Side-chain changes in a minibinder against Q8WWC4

The binder covers one face of a helix on its target, the protein with UniProt accession Q8WWC4, along with a neighbouring patch of strand. This surface mixes aromatic and aliphatic side chains with arginines and lysines.

Target sequence: STEEKPQQHQKTKMIVLGFSNPINWVRTRIKAFLIWAYFDKEFSITEFSEGAKQAFAHVSKLLSQCKFDLLEELVAKEVLHALKEKVTSLPDNHKNALAANIDEIVFTSTGDISIYYDEKGRKFVNILMCFWYLTSANIPSETLRGASVFQVKLGNQNVETKQLLSASYEFQREFTQGVKPDWTIARIEHSKLLE

Starting minibinder, 101 residues: TWEWGFKAYEKYKQGDLDKALEIFKELVKKYPDHLEALVLMGLLYEEKGDPRKAIEVLETAISMAPEHVMIYKYLGEMLQELGKHEEAEKYRQKAERLRNE

This is the structural model for those sequences.
């Protein structure tokens, strides 16, 4: 390309973030189409994914601030209860590393989609979303073995070191007729920080 | 139709793509204008590794529902993986045009 971009090092970041499995796109599309065809004609995996990205940024920030009361409507009760002790006991720099700024989420992928009925005939969908994000939090390399470290230029004169972290949030919604169409986070994993 | 979709999905969850396809093929024989079954058959052919058949089935589906944005997106994705970038772009552009209408 003859076009010069000020973010040349961003291309290397894109290569590292190309972990998507081409086979998974078809399985994702089959399950997303089944949800649309048989559960909810308003469902769109594209719109869901964008909303999930916004939810991840919001929830991860609240977790880093230990604002668990504000998470009660967004995160399943048993998940939030289990997370409370783990998050509170983290060092401040690890807590700060939980928060993902929306502009620093560099890659989002859809993982497994589960469509099932429980023994009462209630219809459920679980969608696993995986997020990769940059953080400036100072995490000791021993704690984050294997994590990628990037240098990010801030203008032409500043270099900021950023670490690439990942998180997985599993979203659940009941599609049973008459039930309010709300997504609840049923599982939260932050690689190396909350496992 | 929901009963047929559920039966096929259970076979799909078990990894039996051939049986899931059989169920949808029988559904289409009985109801030739069943759009959802045609789309799912196309996607199942793609997962099974038969992209030519997948595209053929999905092109039948768009002949029946030429306004259905998702089908054009699936065709674009399949053609992109086959390296047929010009054809993929035509379908992607069609999908974009329909979404904005």
């Amino acid at each position: 390309s003859t076009e010069e971009k000020p973010q040349q090092h961003q291309k290397t970041k894109m290569i590292v973030l190309g972990f998507s499995n081409p086979i998974n796109w078809v399985r994702t599309r089959i399950k997303a189409f089944l949800i649309w065809a048989y559960f909810d004609k308003e469902f769109s995996i594209t719109e869901f994914s964008e909303g999930a990205k916004q939810a991840f940024a919001h929830v991860s920030k609240l977790l880093s601030q230990c604002k668990f009361d504000l998470l009660e409507e967004l995160v399943a009760k048993e998940v939030l209860h289990a997370l409370k002790e783990k998050v509170t006991s983290l060092p401040d720099n690890h807590k700060n590393a939980l928060a993902a700024n929306i502009d620093e989420i560099v890659f989002t992928s859809t993982g497994d989609i589960s469509i099932y009925y429980d023994e009462k005939g209630r219809k459920f969908v679980n969608i696993l979303m995986c997020f990769w994000y940059l953080t400036s939090a100072n995490i000791p390399s021993e704690t984050l073995r294997g994590a990628s470290v990037f240098q990010v230029k801030l203008g032409n004169q500043n270099v900021e070191t950023k670490q690439l972290l990942s998180a997985s949030y599993e979203f659940q919604r009941e599609f049973t007729q008459g039930v309010k169409p709300d997504w609840t986070i049923a599982r939260i994993e932050h690689s190396k920080l909350l496992e | 139709t929901w009963e047929w979709g559920f039966k096929a999905y259970e076979k799909y969850k078990q990894g039996d793509l051939d049986k899931a396809l059989e169920i949808f093929k029988e559904l289409v024989k009985k109801y030739p204008d069943h759009l959802e079954a045609l789309v799912l058959m196309g996607l199942l052919y793609e997962e099974k590794g038969d992209p030519r058949k997948a595209i053929e089935v999905l092109e039948t589906a768009i002949s029946m529902a030429p306004e259905h944005v998702m089908i054009y997106k699936y065709l674009g994705e399949m053609l992109q993986e086959l390296g047929k970038h010009e054809e993929a772009e035509k379908y992607r552009q069609k999908a974009e045009r329909l979404r904005n209408e």

Every structure and every verdict on binding here comes from computation, with no experiment behind it. Each round alters the current lead, the best design so far, and is judged against it. Changes are always to binder residues.

Problem. In binder helix 1, Y9 rests on target L34 and I115 and hydrogen-bonds to the I115 backbone. Is Y9F harmful or helpful?

Solution. Very harmful, the prediction says, and no reliable bound arrangement emerges. Phenylalanine lacks only the hydroxyl, so that group seems to matter, though not necessarily through this particular hydrogen bond.

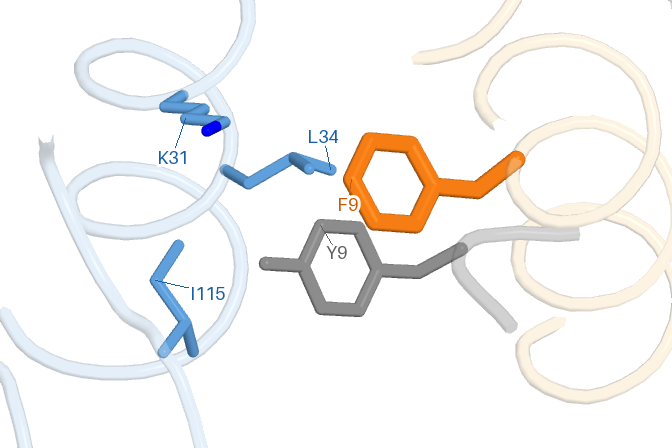
Y9F beside target K31, L34 and I115, with the old side chain gray, the new one orange and target residues blue. Each close-up shows one of several predicted models, with close polar atoms joined by dashes; a bond that most other predictions lack is treated as absent in the text.

Problem. H34, in a binder loop, only grazes target Y38. Could you check whether H34V gives the target a stronger partner?

Solution. No, a far weaker one is predicted, with no dependable placement. So light a contact hardly explains this; perhaps branched, nonpolar valine disturbs the loop.

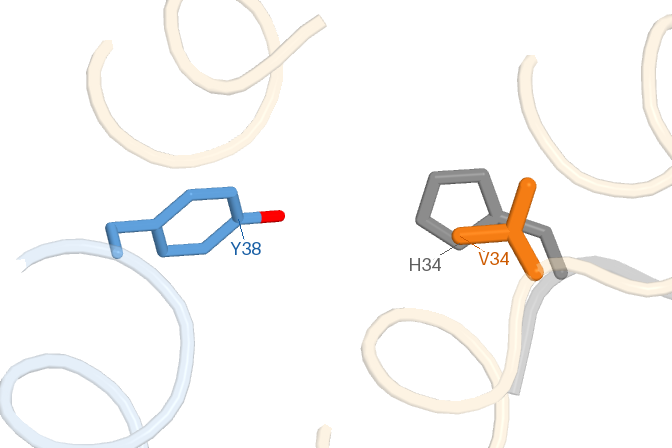
H34V beside target Y38.

Problem. W2, in binder helix 1, lies against target Y38 and Y117. How is binding affected by W2S?

Solution. Negatively, in the model. Serine still meets Y38, but both it and binder F6 lose touch with Y117. New contacts elsewhere apparently cannot replace a large ring spanning the target's helix and strand.

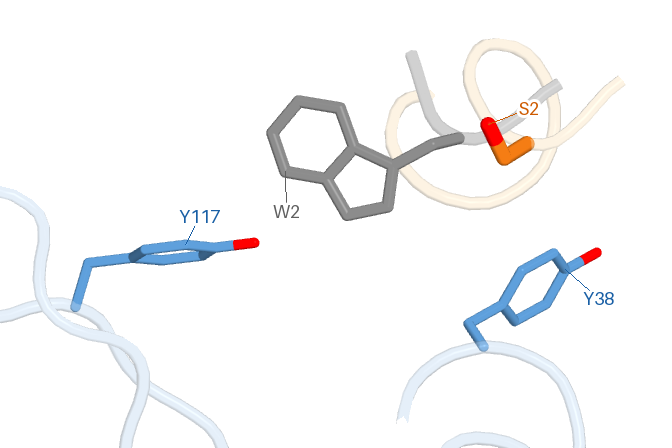
W2S with target Y38 and Y117.

Problem. Binder G5 brushes target Y38, while E47, in helix 3, contacts target I30 and forms a salt bridge with R27. Is G5W+E47V predicted to strengthen or weaken binding?

Solution. Predicted to weaken it greatly, leaving the complex uncertain. Tryptophan may crowd Y38, and valine cannot pair with arginine, but this round cannot divide the blame.

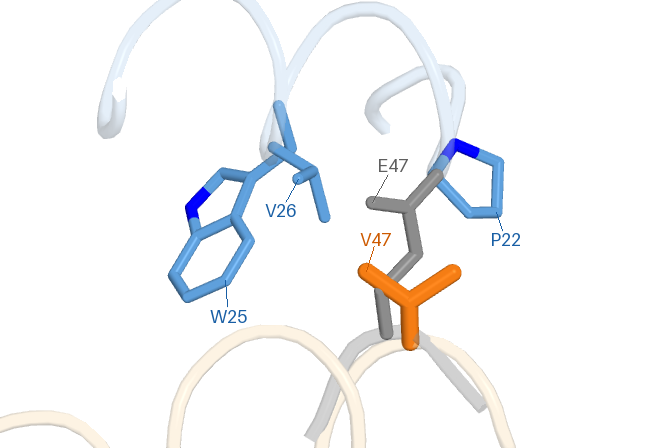
E47V with target P22, W25 and V26, the old binder overlaid on the new pose.

Problem. Binder G5 scarcely reaches target Y38, and E46, in helix 3, leans on target W25 and V26. Claim: G5S+E46L is a better binder in the model. Agree or disagree?

Solution. Agree, it is predicted to bind slightly better and becomes the current lead. S5 touches Y38, and both it and binder H34 hydrogen-bond to that tyrosine. L46 keeps the old neighbours, whose nonpolar surfaces plausibly suit leucine. Either change could be responsible. Binder Y9 gains target K31 but loses its backbone hydrogen bond, so that bond appears dispensable.

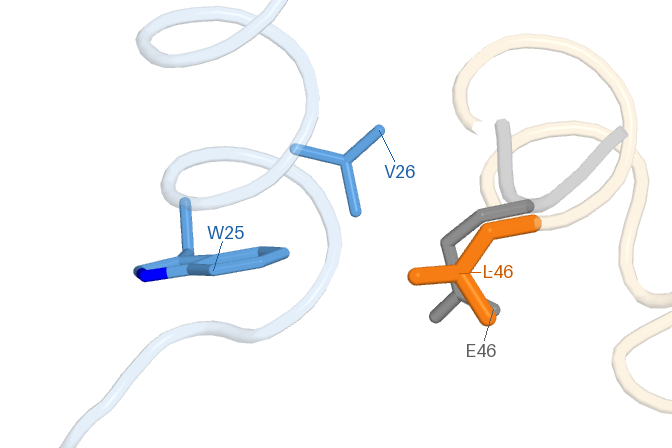
E46L against target W25 and V26.

Problem. F6, in binder helix 1, touches target Y117. Is F6M expected to enhance or reduce affinity?

Solution. Expected to reduce it. Methionine finds no lasting contact, and binder Y9 loses target K31 and I115. A rigid ring probably supports this edge better than a flexible chain.

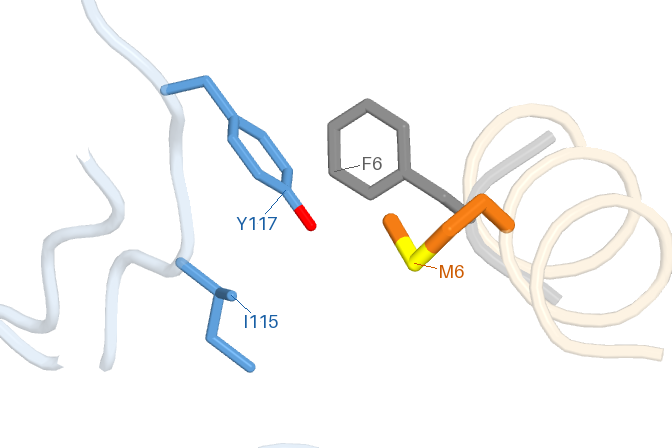
F6M near target I115 and Y117.

Problem. In binder helix 3, L40 sits on target F33 and L34, and L46 on W25 and V26. Is L40A+L46E harmful or helpful?

Solution. Very harmful, apparently: the model finds no convincing complex. Glutamate at 46 is tolerated in the starting design, so suspicion falls on the hollow alanine would leave mid-interface, though L40A is not tested alone.

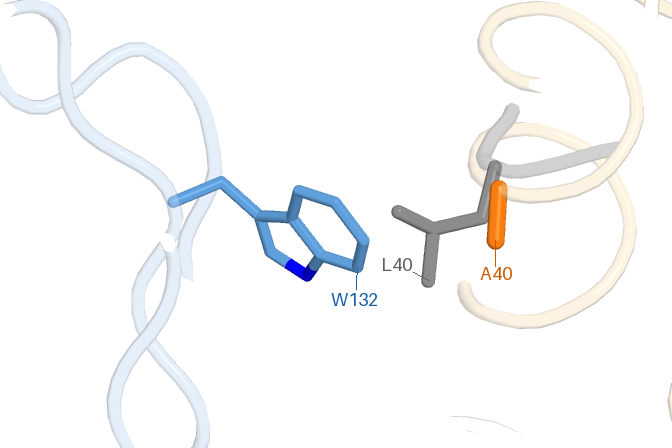
L40A with target W132, the old binder overlaid on the new pose.

Problem. Return to binder F6 and its contact with target Y117. Can you tell whether F6W gives the target a stronger partner than the current lead?

Solution. Yes, a slightly stronger one by prediction, and the change is carried forward. W6 reaches both I115 and Y117, although binder H34 loses its hydrogen bond to target Y38. The broader ring likely covers more of the strand.

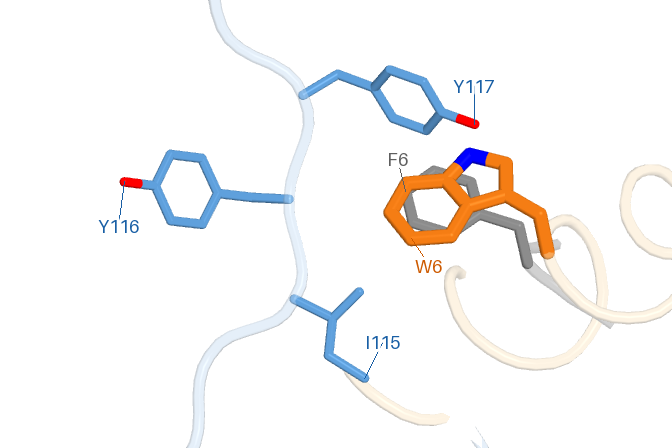
F6W with target I115, Y116 and Y117.

Problem. Y74, in binder helix 5, lies against target R29 and F33. How is binding affected by Y74K?

Solution. Very negatively, by computation, and the binder has no trustworthy placement. Lysine brings a positive charge near R29, so repulsion is a reasonable guess.

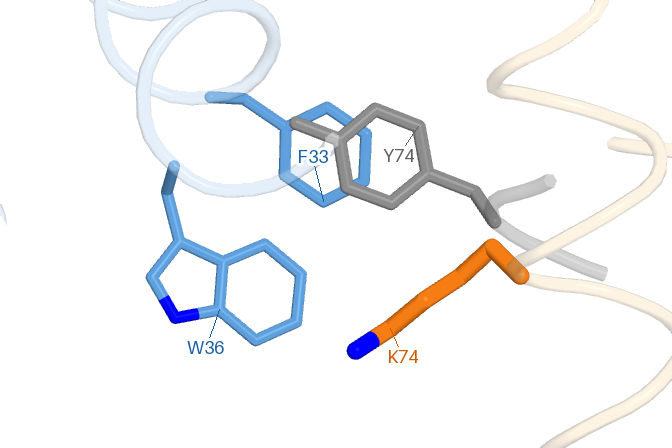
Y74K with target F33 and W36, the old binder overlaid on the new pose.

Problem. Binder L46 now rests on target V26. Is L46K predicted to strengthen or weaken binding?

Solution. Predicted to weaken it sharply, with no reliable complex. Since both glutamate and leucine are accommodated here, the trouble may be positive charge beside a target helix already carrying R27 and R29.

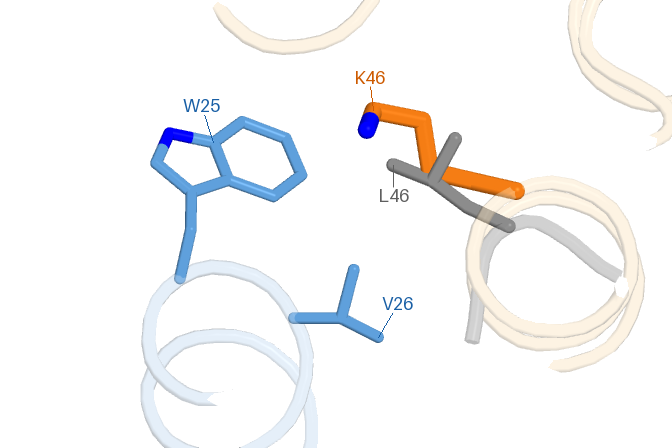
L46K with target W25 and V26.

Problem. E77, in binder helix 5, touches target W25 and forms a salt bridge with R29. Claim: E77I improves predicted binding. Agree or disagree?

Solution. Disagree; it is predicted to bind far worse, and its position on the target is unresolved. Isoleucine cannot balance the arginine's charge, which probably accounts for the loss.

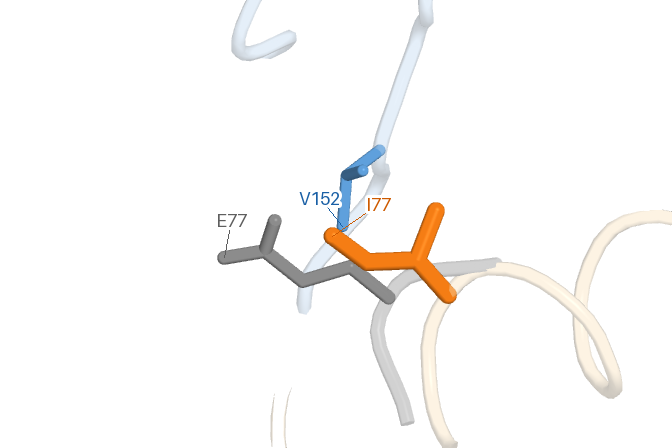
E77I with target V152, the old binder overlaid on the new pose.

Problem. Binder Y9 nestles against target L34 and I115. Is Y9W expected to enhance or reduce affinity?

Solution. Expected to reduce it greatly. Yet W9 keeps both neighbours, touches target K31 and hydrogen-bonds to the I115 backbone. The cost may lie elsewhere: binder W6 loses target I115, binder W2 its hydrogen bond to target Y117, and binder H68 its contact with target W36. Perhaps the larger ring displaces the surrounding side chains.

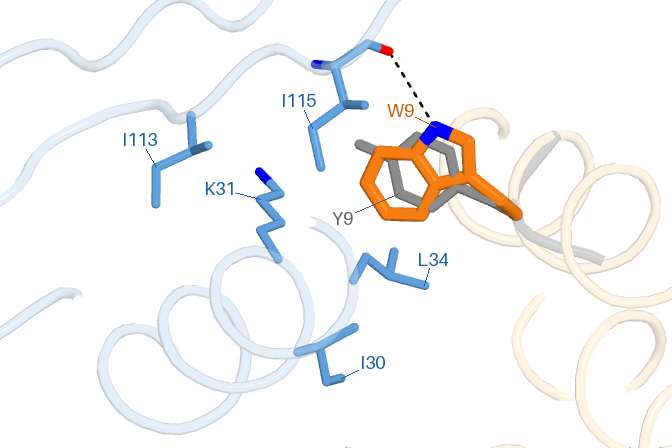
Y9W among target I30, K31, L34, I113 and I115.

Problem. Take binder Y74 again, lying on target R29 and F33. Is Y74Q harmful or helpful?

Solution. Helpful, according to the prediction, and this variant becomes the current lead. Q74 keeps only F33, which binder M70 now also reaches. Binder H34 settles against target Y38 and regains its hydrogen bond, while binder H68 leaves target W36. A slimmer, uncharged side chain may let the binder seat better without repelling R29.

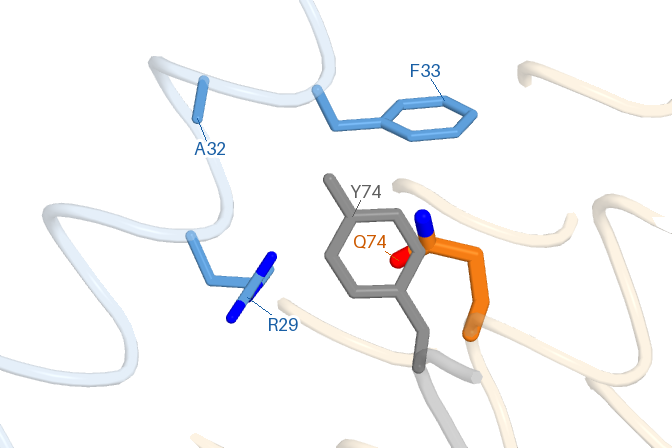
Y74Q with target R29, A32 and F33.

Problem. Binder E47 lies along target R27 and forms a salt bridge with it. Would you check whether E47F makes a stronger partner?

Solution. No, a much weaker one is predicted, without a credible bound arrangement. Losing the charge pair is the likely cause, which also fits the earlier round containing E47V.

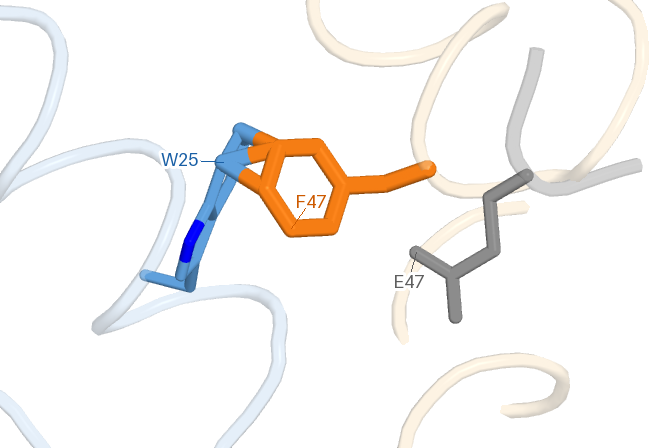
E47F with target W25, the old binder overlaid on the new pose.

Problem. In binder helix 3, E36 contacts target F33 and A37 and pairs with K41, while L44 just skims target I30. How is binding affected by E36L+L44S?

Solution. Very negatively in the model, which cannot place the binder with confidence. Leucine forfeits a salt bridge and serine may loosen the binder's own packing, but their effects cannot be separated.

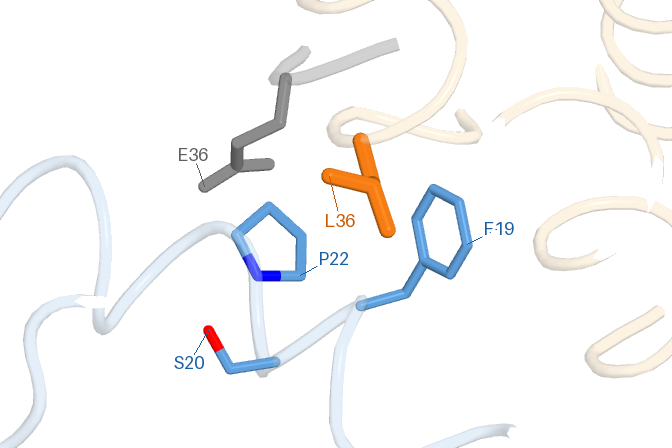
E36L with target F19, S20 and P22, the old binder overlaid on the new pose.

The best design in this series carries G5S+F6W+E46L+Y74Q. It is predicted to bind far better than the start, with a confidently modelled interface.

Final sequence: TWEWSWKAYEKYKQGDLDKALEIFKELVKKYPDHLEALVLMGLLYLEKGDPRKAIEVLETAISMAPEHVMIYKQLGEMLQELGKHEEAEKYRQKAERLRNE

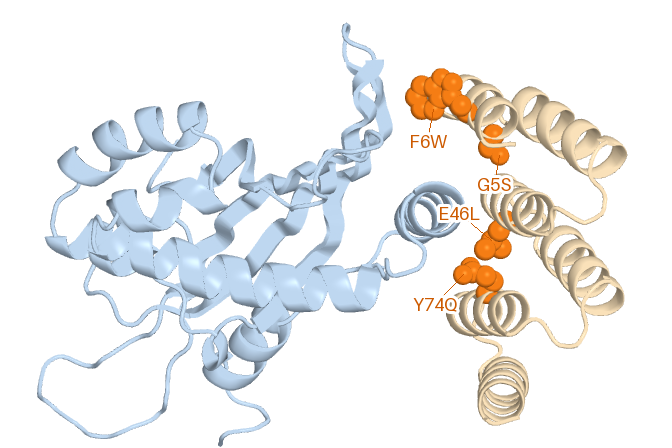
The final complex, with the target pale blue, the binder pale orange and side chains that differ from the start as orange spheres.

What, then, does this target want? The predictions favor a nonpolar centre, with binder V39, L40, L43 and M70 covering the target helix around I30, F33, L34 and W36. Around it they favor glutamates at binder positions 36, 47 and 77, paired with target K41, R27 and R29 respectively; single changes support the last two.

Toward the target's strand, they favor aromatic rings of particular sizes: tryptophan at binder positions 2 and 6, and tyrosine at 9. Binder H34 suits target Y38, and neutral glutamine suits position 74. Serine at 5 and leucine at 46 are modestly favored as a pair. The predictions argue against lysine at 46 or 74, nonpolar replacements for the paired glutamates, and probably shrinking L40.